The target is 2-amino-4-hydroxy-6-hydroxymethyldihydropteridine pyrophosphokinase from Marinilabiliaceae, an enzyme of folate biosynthesis.

Target sequence: MLNRIIISIGSNIDAHTHIDAAINLLAKHMQVEKMAPRLVTAPIGGIPQPDFVNTAVSGTTYESFNELNKNLKQIENQMGRDRSRPKFGPREIDLDILEWNDKIVDDDFTERDFLQKIYIHLKNK

Starting minibinder, 67 residues: QLLAPPTPSDIKQMKKDEKEIEEIVKLLKKQGLSPSRVAILAKRMRKRARRRAAERRAARARAARRR

This is the structural model for those sequences.
């Protein structure tokens, strides 16, 4: 079954390089049709660390929701060799399903204006 | 009392936030979500946008006092 998806992508460690690598790996699990602009956001909390870069890709997959989530986690693990950092600290890559078959499935969507901006861009282009 | 009035820059950002929320509302309606569900999501997005705007204004006021 062909599913329509949006995958959100975030990073604040060598962010553009890691985002590029993640998109290449995602292409093994989806047909990438559109990419959102990359948005810079300040880190949460007071600890100095690089700004986050957030973006997303839209397209299609034949994988089930659960298979895709497992593969996203595997990509994160492959790219995030050291995860001993604080919960709100630096991350090589974060991958989440934002939309599944025209339904927003990310609980943070109403909370994060950058997710809303990304969604508008992908749905209007 | 404690929160300074919004600046012209704040007002511009608030208008931009509302325009973006209205665009999301249009997209959700086009996708067939019911009017009542769209209204609930829009209310949540507007509440969070107003809260972020207030937090930005408060953070500027705190930074100005500490300098």
């Amino acid at each position: 079954m062909l599913n329509r998806i949006i995958i959100s992508i975030g990073s604040n460690i060598d962010a553009h390089t890691h985002i590029d690598a993640a998109i290449n790996l995602l292409a093994k699990h989806m047909q990438v049709e559109k990419m959102a602009p990359r948005l810079v956001t300040a880190p949460i909390g007071g600890i100095p660390q690089p700004d986050f870069v957030n973006t997303a890709v839209s397209g299609t997959t034949y994988e089930s929701f659960n298979e895709l989530n497992k593969n996203l986690k595997q990509i994160e693990n492959q790219m995030g060799r050291d995860r001993s950092r604080p919960k709100f600290g630096p991350r090589e890559i974060d991958l989440d399903i934002l939309e599944w078959n025209d339904k927003i499935v990310d609980d943070d969507f109403t909370e994060r204006d950058f997710l809303q901006k990304i969604y508008i861009h992908l749905k209007n282009k | 009392q404690l929160l300074a009035p919004p600046t012209p820059s704040d007002i511009k950002q608030m208008k931009k936030d509302e325009k973006e929320i209205e665009e999301i509302v249009k997209l959700l309606k086009k996708q067939g979500l019911s009017p009542s569900r769209v209204a609930i999501l829009a209310k949540r997005m507007r509440k969070r946008a107003r809260r972020r705007a207030a937090e930005r204004r408060a953070a500027r006021a705190r930074a100005a006092r500490r300098r």

The site lies near the target's C-terminus. Helices supply F109, T110, E111, D113, Q116, K117, Y119, I120 and K123, a strand supplies E99, and loops add D102, K103, I104 and N124.

All structures and outcomes here come from modelling the complex and assessing its interface, not from measurement. Each mutant is made from and compared with the template, the best design so far. Initially this is the starting design, which cannot be placed reliably on the target.

## Mutant 1

With E23D and L27Q in binder helix 1, computed binding goes down. An acid is shortened and a leucine turns polar, but neither design docks reliably, so contacts cannot explain the drop.

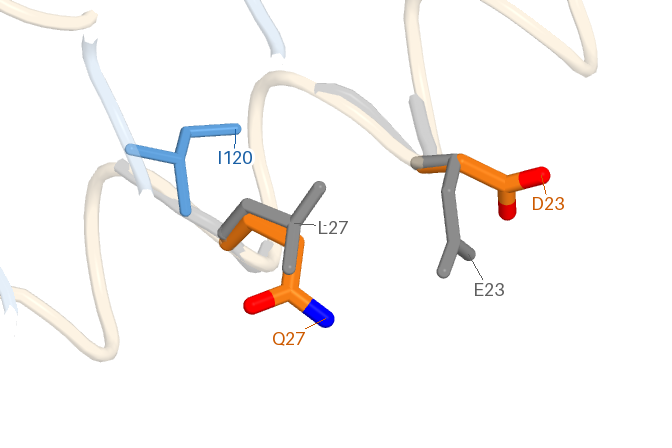
E23D and L27Q near target I120, with the old binder overlaid on the new pose, old side chains gray, new ones orange and target residues blue. In every panel, a dashed line is a polar contact in that particular model; the text follows the consensus of the predictions, so the two can differ.

## Mutant 2

I24G and L27F, also in helix 1, lower computed binding. Glycine may destabilize the helix, though the pose remains too uncertain to interpret.

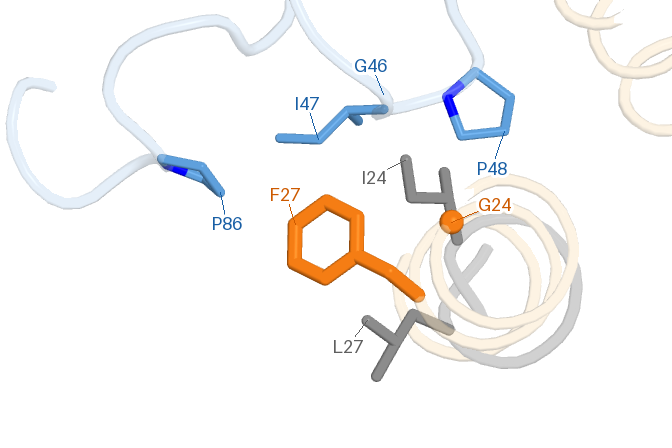
I24G and L27F near target G46, I47, P48 and P86, with the old binder superposed on the new pose.

## Mutant 3

Changing helix 2 with L41I and R52M sends computed binding down. One side chain branches differently and the other loses its charge, with no dependable contacts to show which matters.

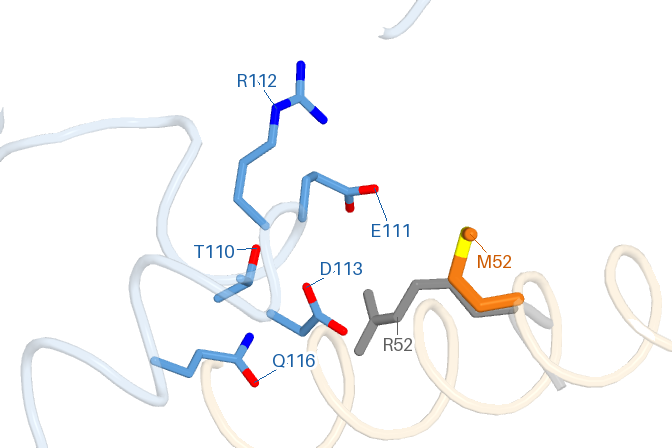
R52M beside target T110, E111, R112, D113 and Q116.

## Mutant 4

For E23Q and L28D, computed binding falls. Helix 1 loses one acid and gains another in place of a leucine. Docking is still unresolved, and the starting design remains the template.

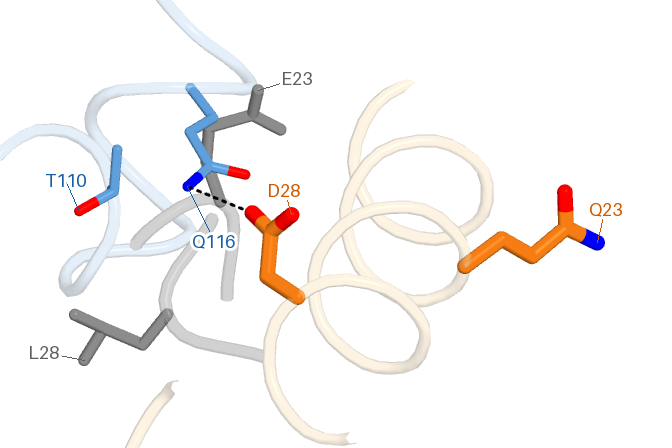
E23Q and L28D near target T110 and Q116, with the old binder overlaid on the new pose.

## Mutant 5

With E20I and R48N, computed binding goes up sharply, and a credible pose appears. I20 in helix 1 rests against target K117. N48 in helix 2 sits against target T110 and E111 and hydrogen-bonds to T110, including its backbone. Isoleucine plausibly suits the lysine's hydrocarbon stem, and a short amide the nearby polar groups, but their contributions are not separated. This mutant becomes the template.

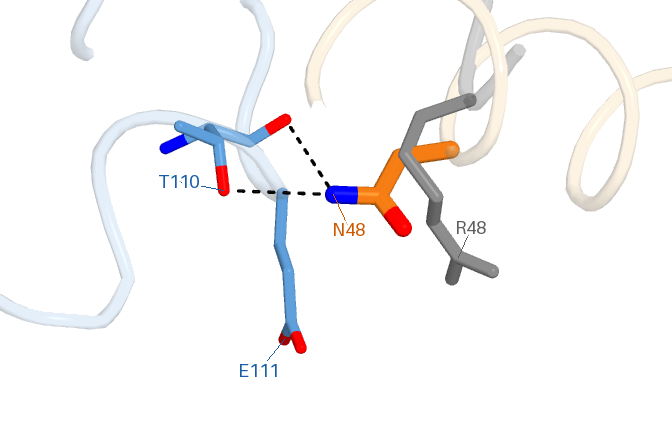
R48N beside target T110 and E111.

## Mutant 6

M45H and N48Y bring computed binding far down. In the template, M45 in helix 2 lies against target T110 and Q116, a turn from the hydrogen bonds of N48. The mutant no longer docks reliably, perhaps because these rings cannot fit where a flexible methionine and a small amide do.

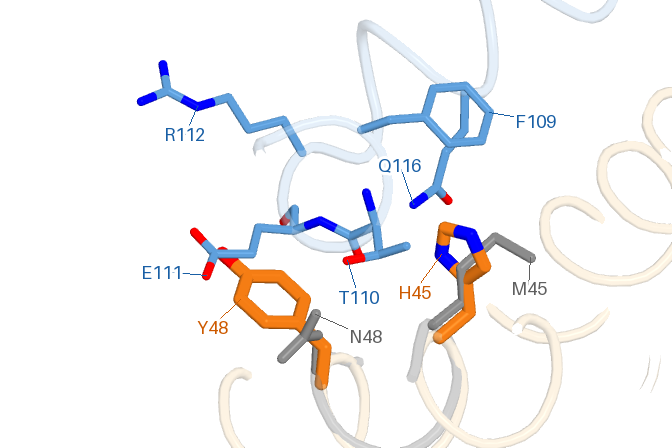
M45H and N48Y near target F109, T110, E111, R112 and Q116, with the mutant laid onto the template's pose.

## Mutant 7

After L27S and R51Q, computed binding drops steeply and the pose becomes uncertain. The template's L27 nestles against target Y119, I120 and K123, whereas its R51 only grazes target E111. Losing leucine's nonpolar surface is the likelier cause, though it is not tested alone.

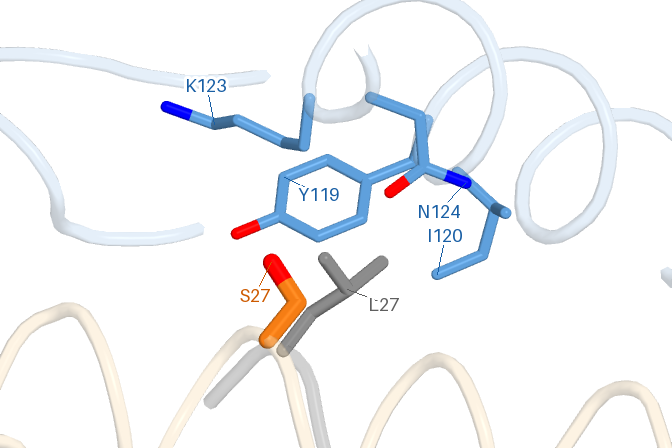
L27S among target Y119, I120, K123 and N124.

## Mutant 8

L33Y and L41I raise computed binding greatly. In the binder's loop, L33 only brushes target D102, while Y33 hydrogen-bonds to the backbone of target I104. Binder position 41 skims target T110 both before and after. The reach and hydroxyl of tyrosine offer a possible explanation, but the changes come together, and both enter the template.

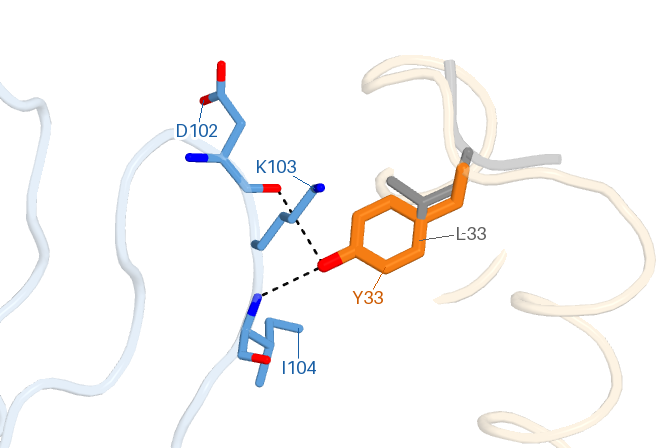
L33Y beside target D102, K103 and I104.

## Mutant 9

I24V and R65A leave computed binding about level. Binder I24 fits against target F109, Q116, Y119 and I120, and valine keeps all but Y119, apparently covering enough of the patch. Position 65, near the end of helix 2, has no lasting target contact either way. Neither change is kept.

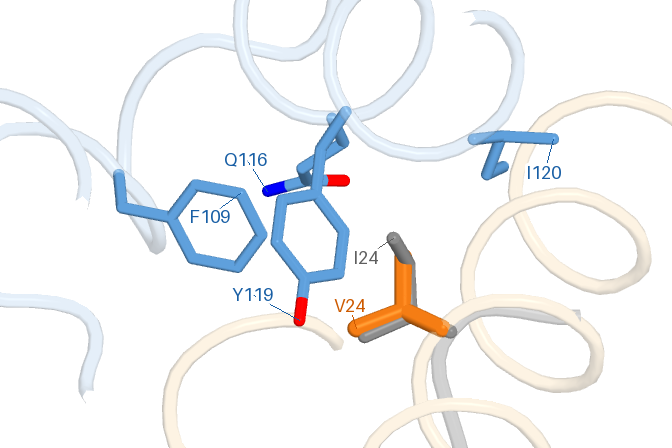
I24V among target F109, Q116, Y119 and I120.

## Mutant 10

With K19R and A54R, computed binding is essentially unchanged. These positions, in helices 1 and 2 respectively, do not consistently engage the target before or after, which probably explains the tolerance. The template stays as it is.

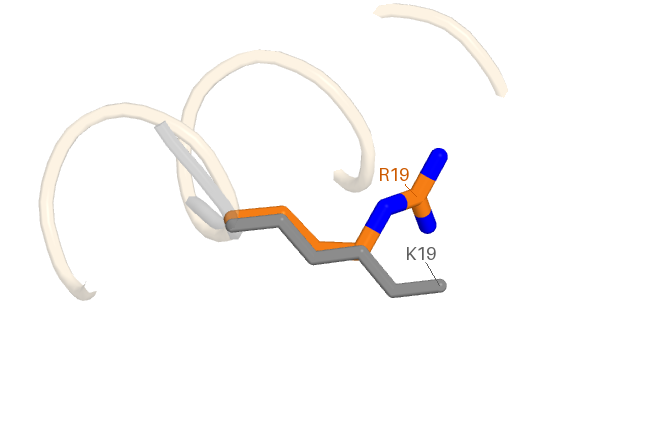
K19R, with no target residue close enough to draw.

## Mutant 11

I24E and R51L hardly move computed binding, but the pose changes. Binder E24 leaves the patch around target F109 and I120 and just reaches target K28. Binder L51 lies against target V32 and M35, replacing arginine's glancing contact with E111. The result therefore does not show that the original patch accepts an acid. The mutant is not carried forward.

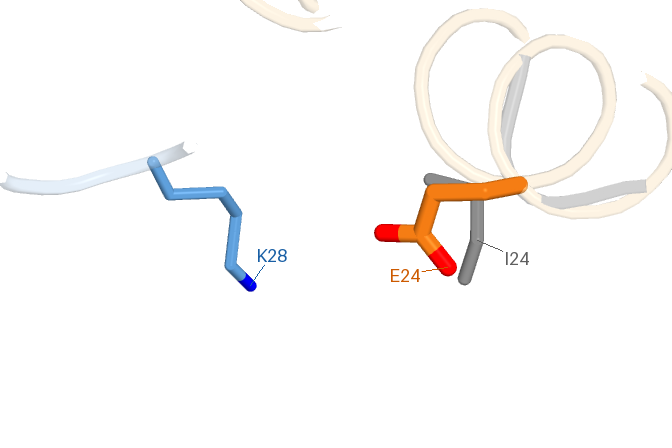
I24E near target K28, with the old binder superposed on the new pose.

## Mutant 12

E20I and R48N are reversed by I20E and N48R, and computed binding goes down heavily. Binder E20 still meets target K117 and I120, while R48 hydrogen-bonds to the backbone of target E111 instead of T110. Binder Q31 and R52 lose their bonds to the backbones of target D102 and E111. These losses may outweigh the relief of binder D17 no longer being close to target D113.

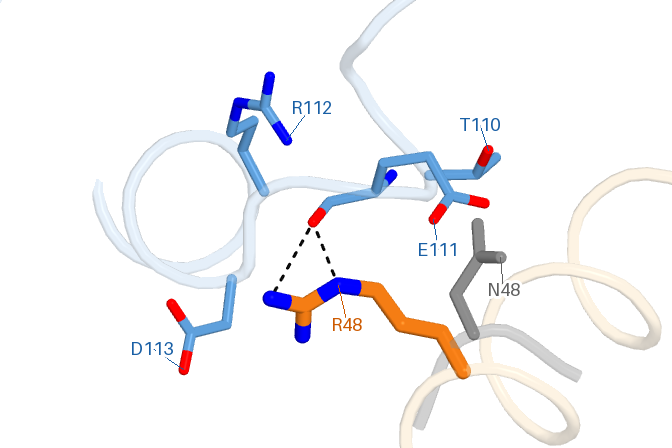
N48R beside target T110, E111, R112 and D113.

## Mutant 13

N48K with R52E lowers computed binding. Binder K48 gains a salt bridge to target D113 but gives up the T110 backbone bond. Binder E52 loses the bond to target E111 and brings negative charge close to D113, and binder I24 parts from target Y119. The salt bridge apparently cannot compensate.

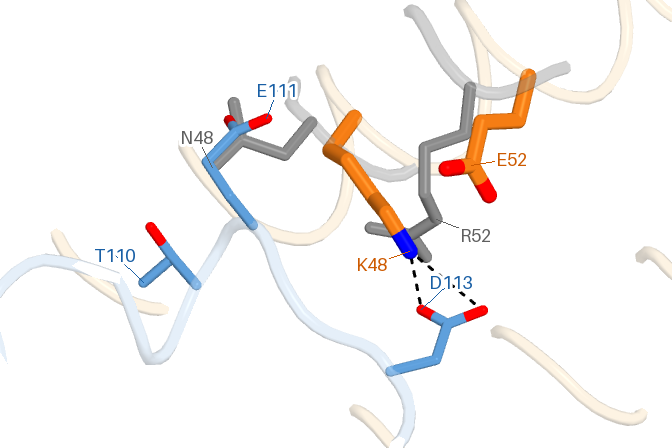
N48K and R52E near target T110, E111 and D113.

## Mutant 14

Q31W and R44Y cause a large fall in computed binding. Q31 in helix 1 hydrogen-bonds to target E99, Y119 and the D102 backbone, whereas W31 simply leans on K123. Either residue at binder position 44 contacts target T110, so the lost polar network seems more important. Binder E23 also loses its bond to target N124, and R52 its contact with target D113.

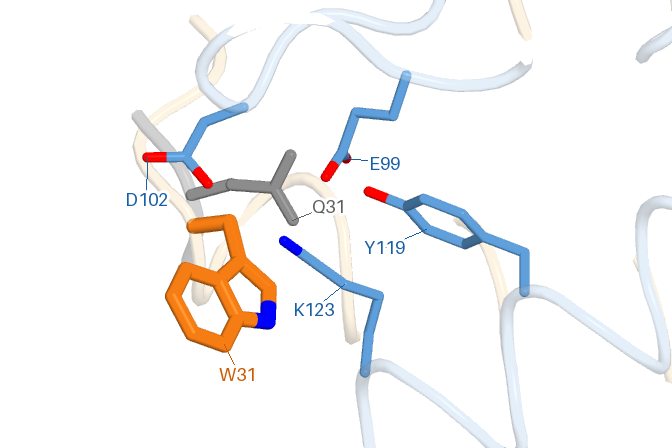
Q31W among target E99, D102, Y119 and K123.

## Mutant 15

With I41M and M45F, computed binding plunges and no reliable placement remains. The template's I41 has only marginal contact with target T110, while M45 lies against T110 and Q116. As with histidine, a rigid ring at 45 may fit poorly, though neither ring is tested alone.

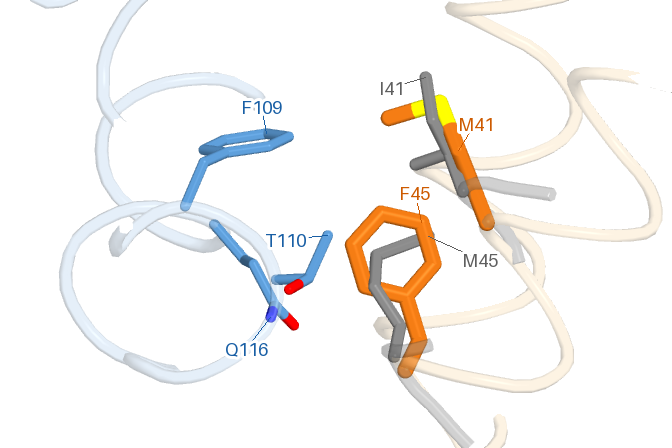
I41M and M45F near target F109, T110 and Q116.

## Mutant 16

I20W and L28M take computed binding a long way down. Binder W20 keeps target K117 and I120 and adds a hydrogen bond to Q116, while M28 settles against target Y119. Binder Q31 and Y33 gain contacts too, but E23 loses target I120 and N124. The bulkier residue at 20 might displace helix 1, although the contacts do not clearly explain so large a drop.

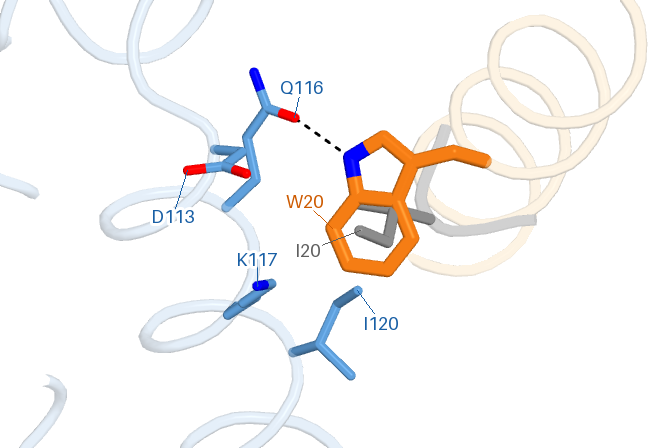
I20W beside target D113, Q116, K117 and I120.

## Mutant 17

For Q31D and R52N, computed binding goes down. Binder D31 keeps a hydrogen bond to target Y119 and forms a salt bridge with K123, but is probably repelled by nearby E99 and D102. Binder N52 scarcely reaches target E111, losing arginine's backbone bond there and its contact with D113. Binder I24 again loses target Y119.

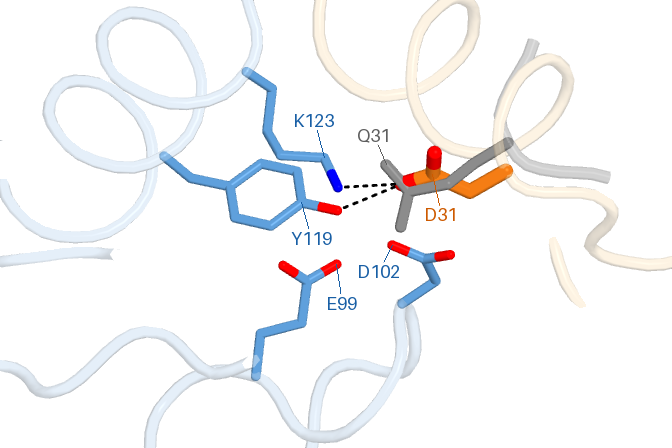
Q31D among target E99, D102, Y119 and K123.

## What the target favors

The best design is mutant 8, carrying E20I, L33Y, L41I and R48N. Its interface is confidently modelled, and its computed binding is far above the start.

Final sequence: QLLAPPTPSDIKQMKKDEKIIEEIVKLLKKQGYSPSRVAIIAKRMRKNARRRAAERRAARARAARRR

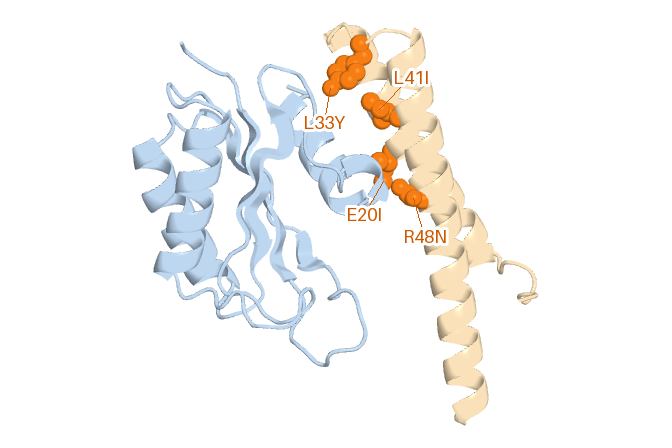
The final complex, with the target pale blue, the binder pale orange and side chains that differ from the start as orange spheres.

The predictions favor medium-sized aliphatic residues at binder positions 20, 24 and 27, covering the target surface around F109, K117, Y119 and I120. Valine appears tolerated at 24. Flexible M45 covers target T110 and Q116, with R44 alongside.

Around this core, they favor neutral hydrogen-bonding groups: binder Q31 for target E99, D102 and Y119, Y33 for the target's I104 backbone, and N48 for its T110 backbone. At the edges, binder E23 bonds to target N124, and the long R52 reaches the backbone of target E111.

Because changes come in pairs, these preferences are inferences. The models argue against rings at binder positions 20, 31, 45 and 48, long basic residues at 48, a small polar residue at 27, and acids at 31 or 52, which face acidic target residues.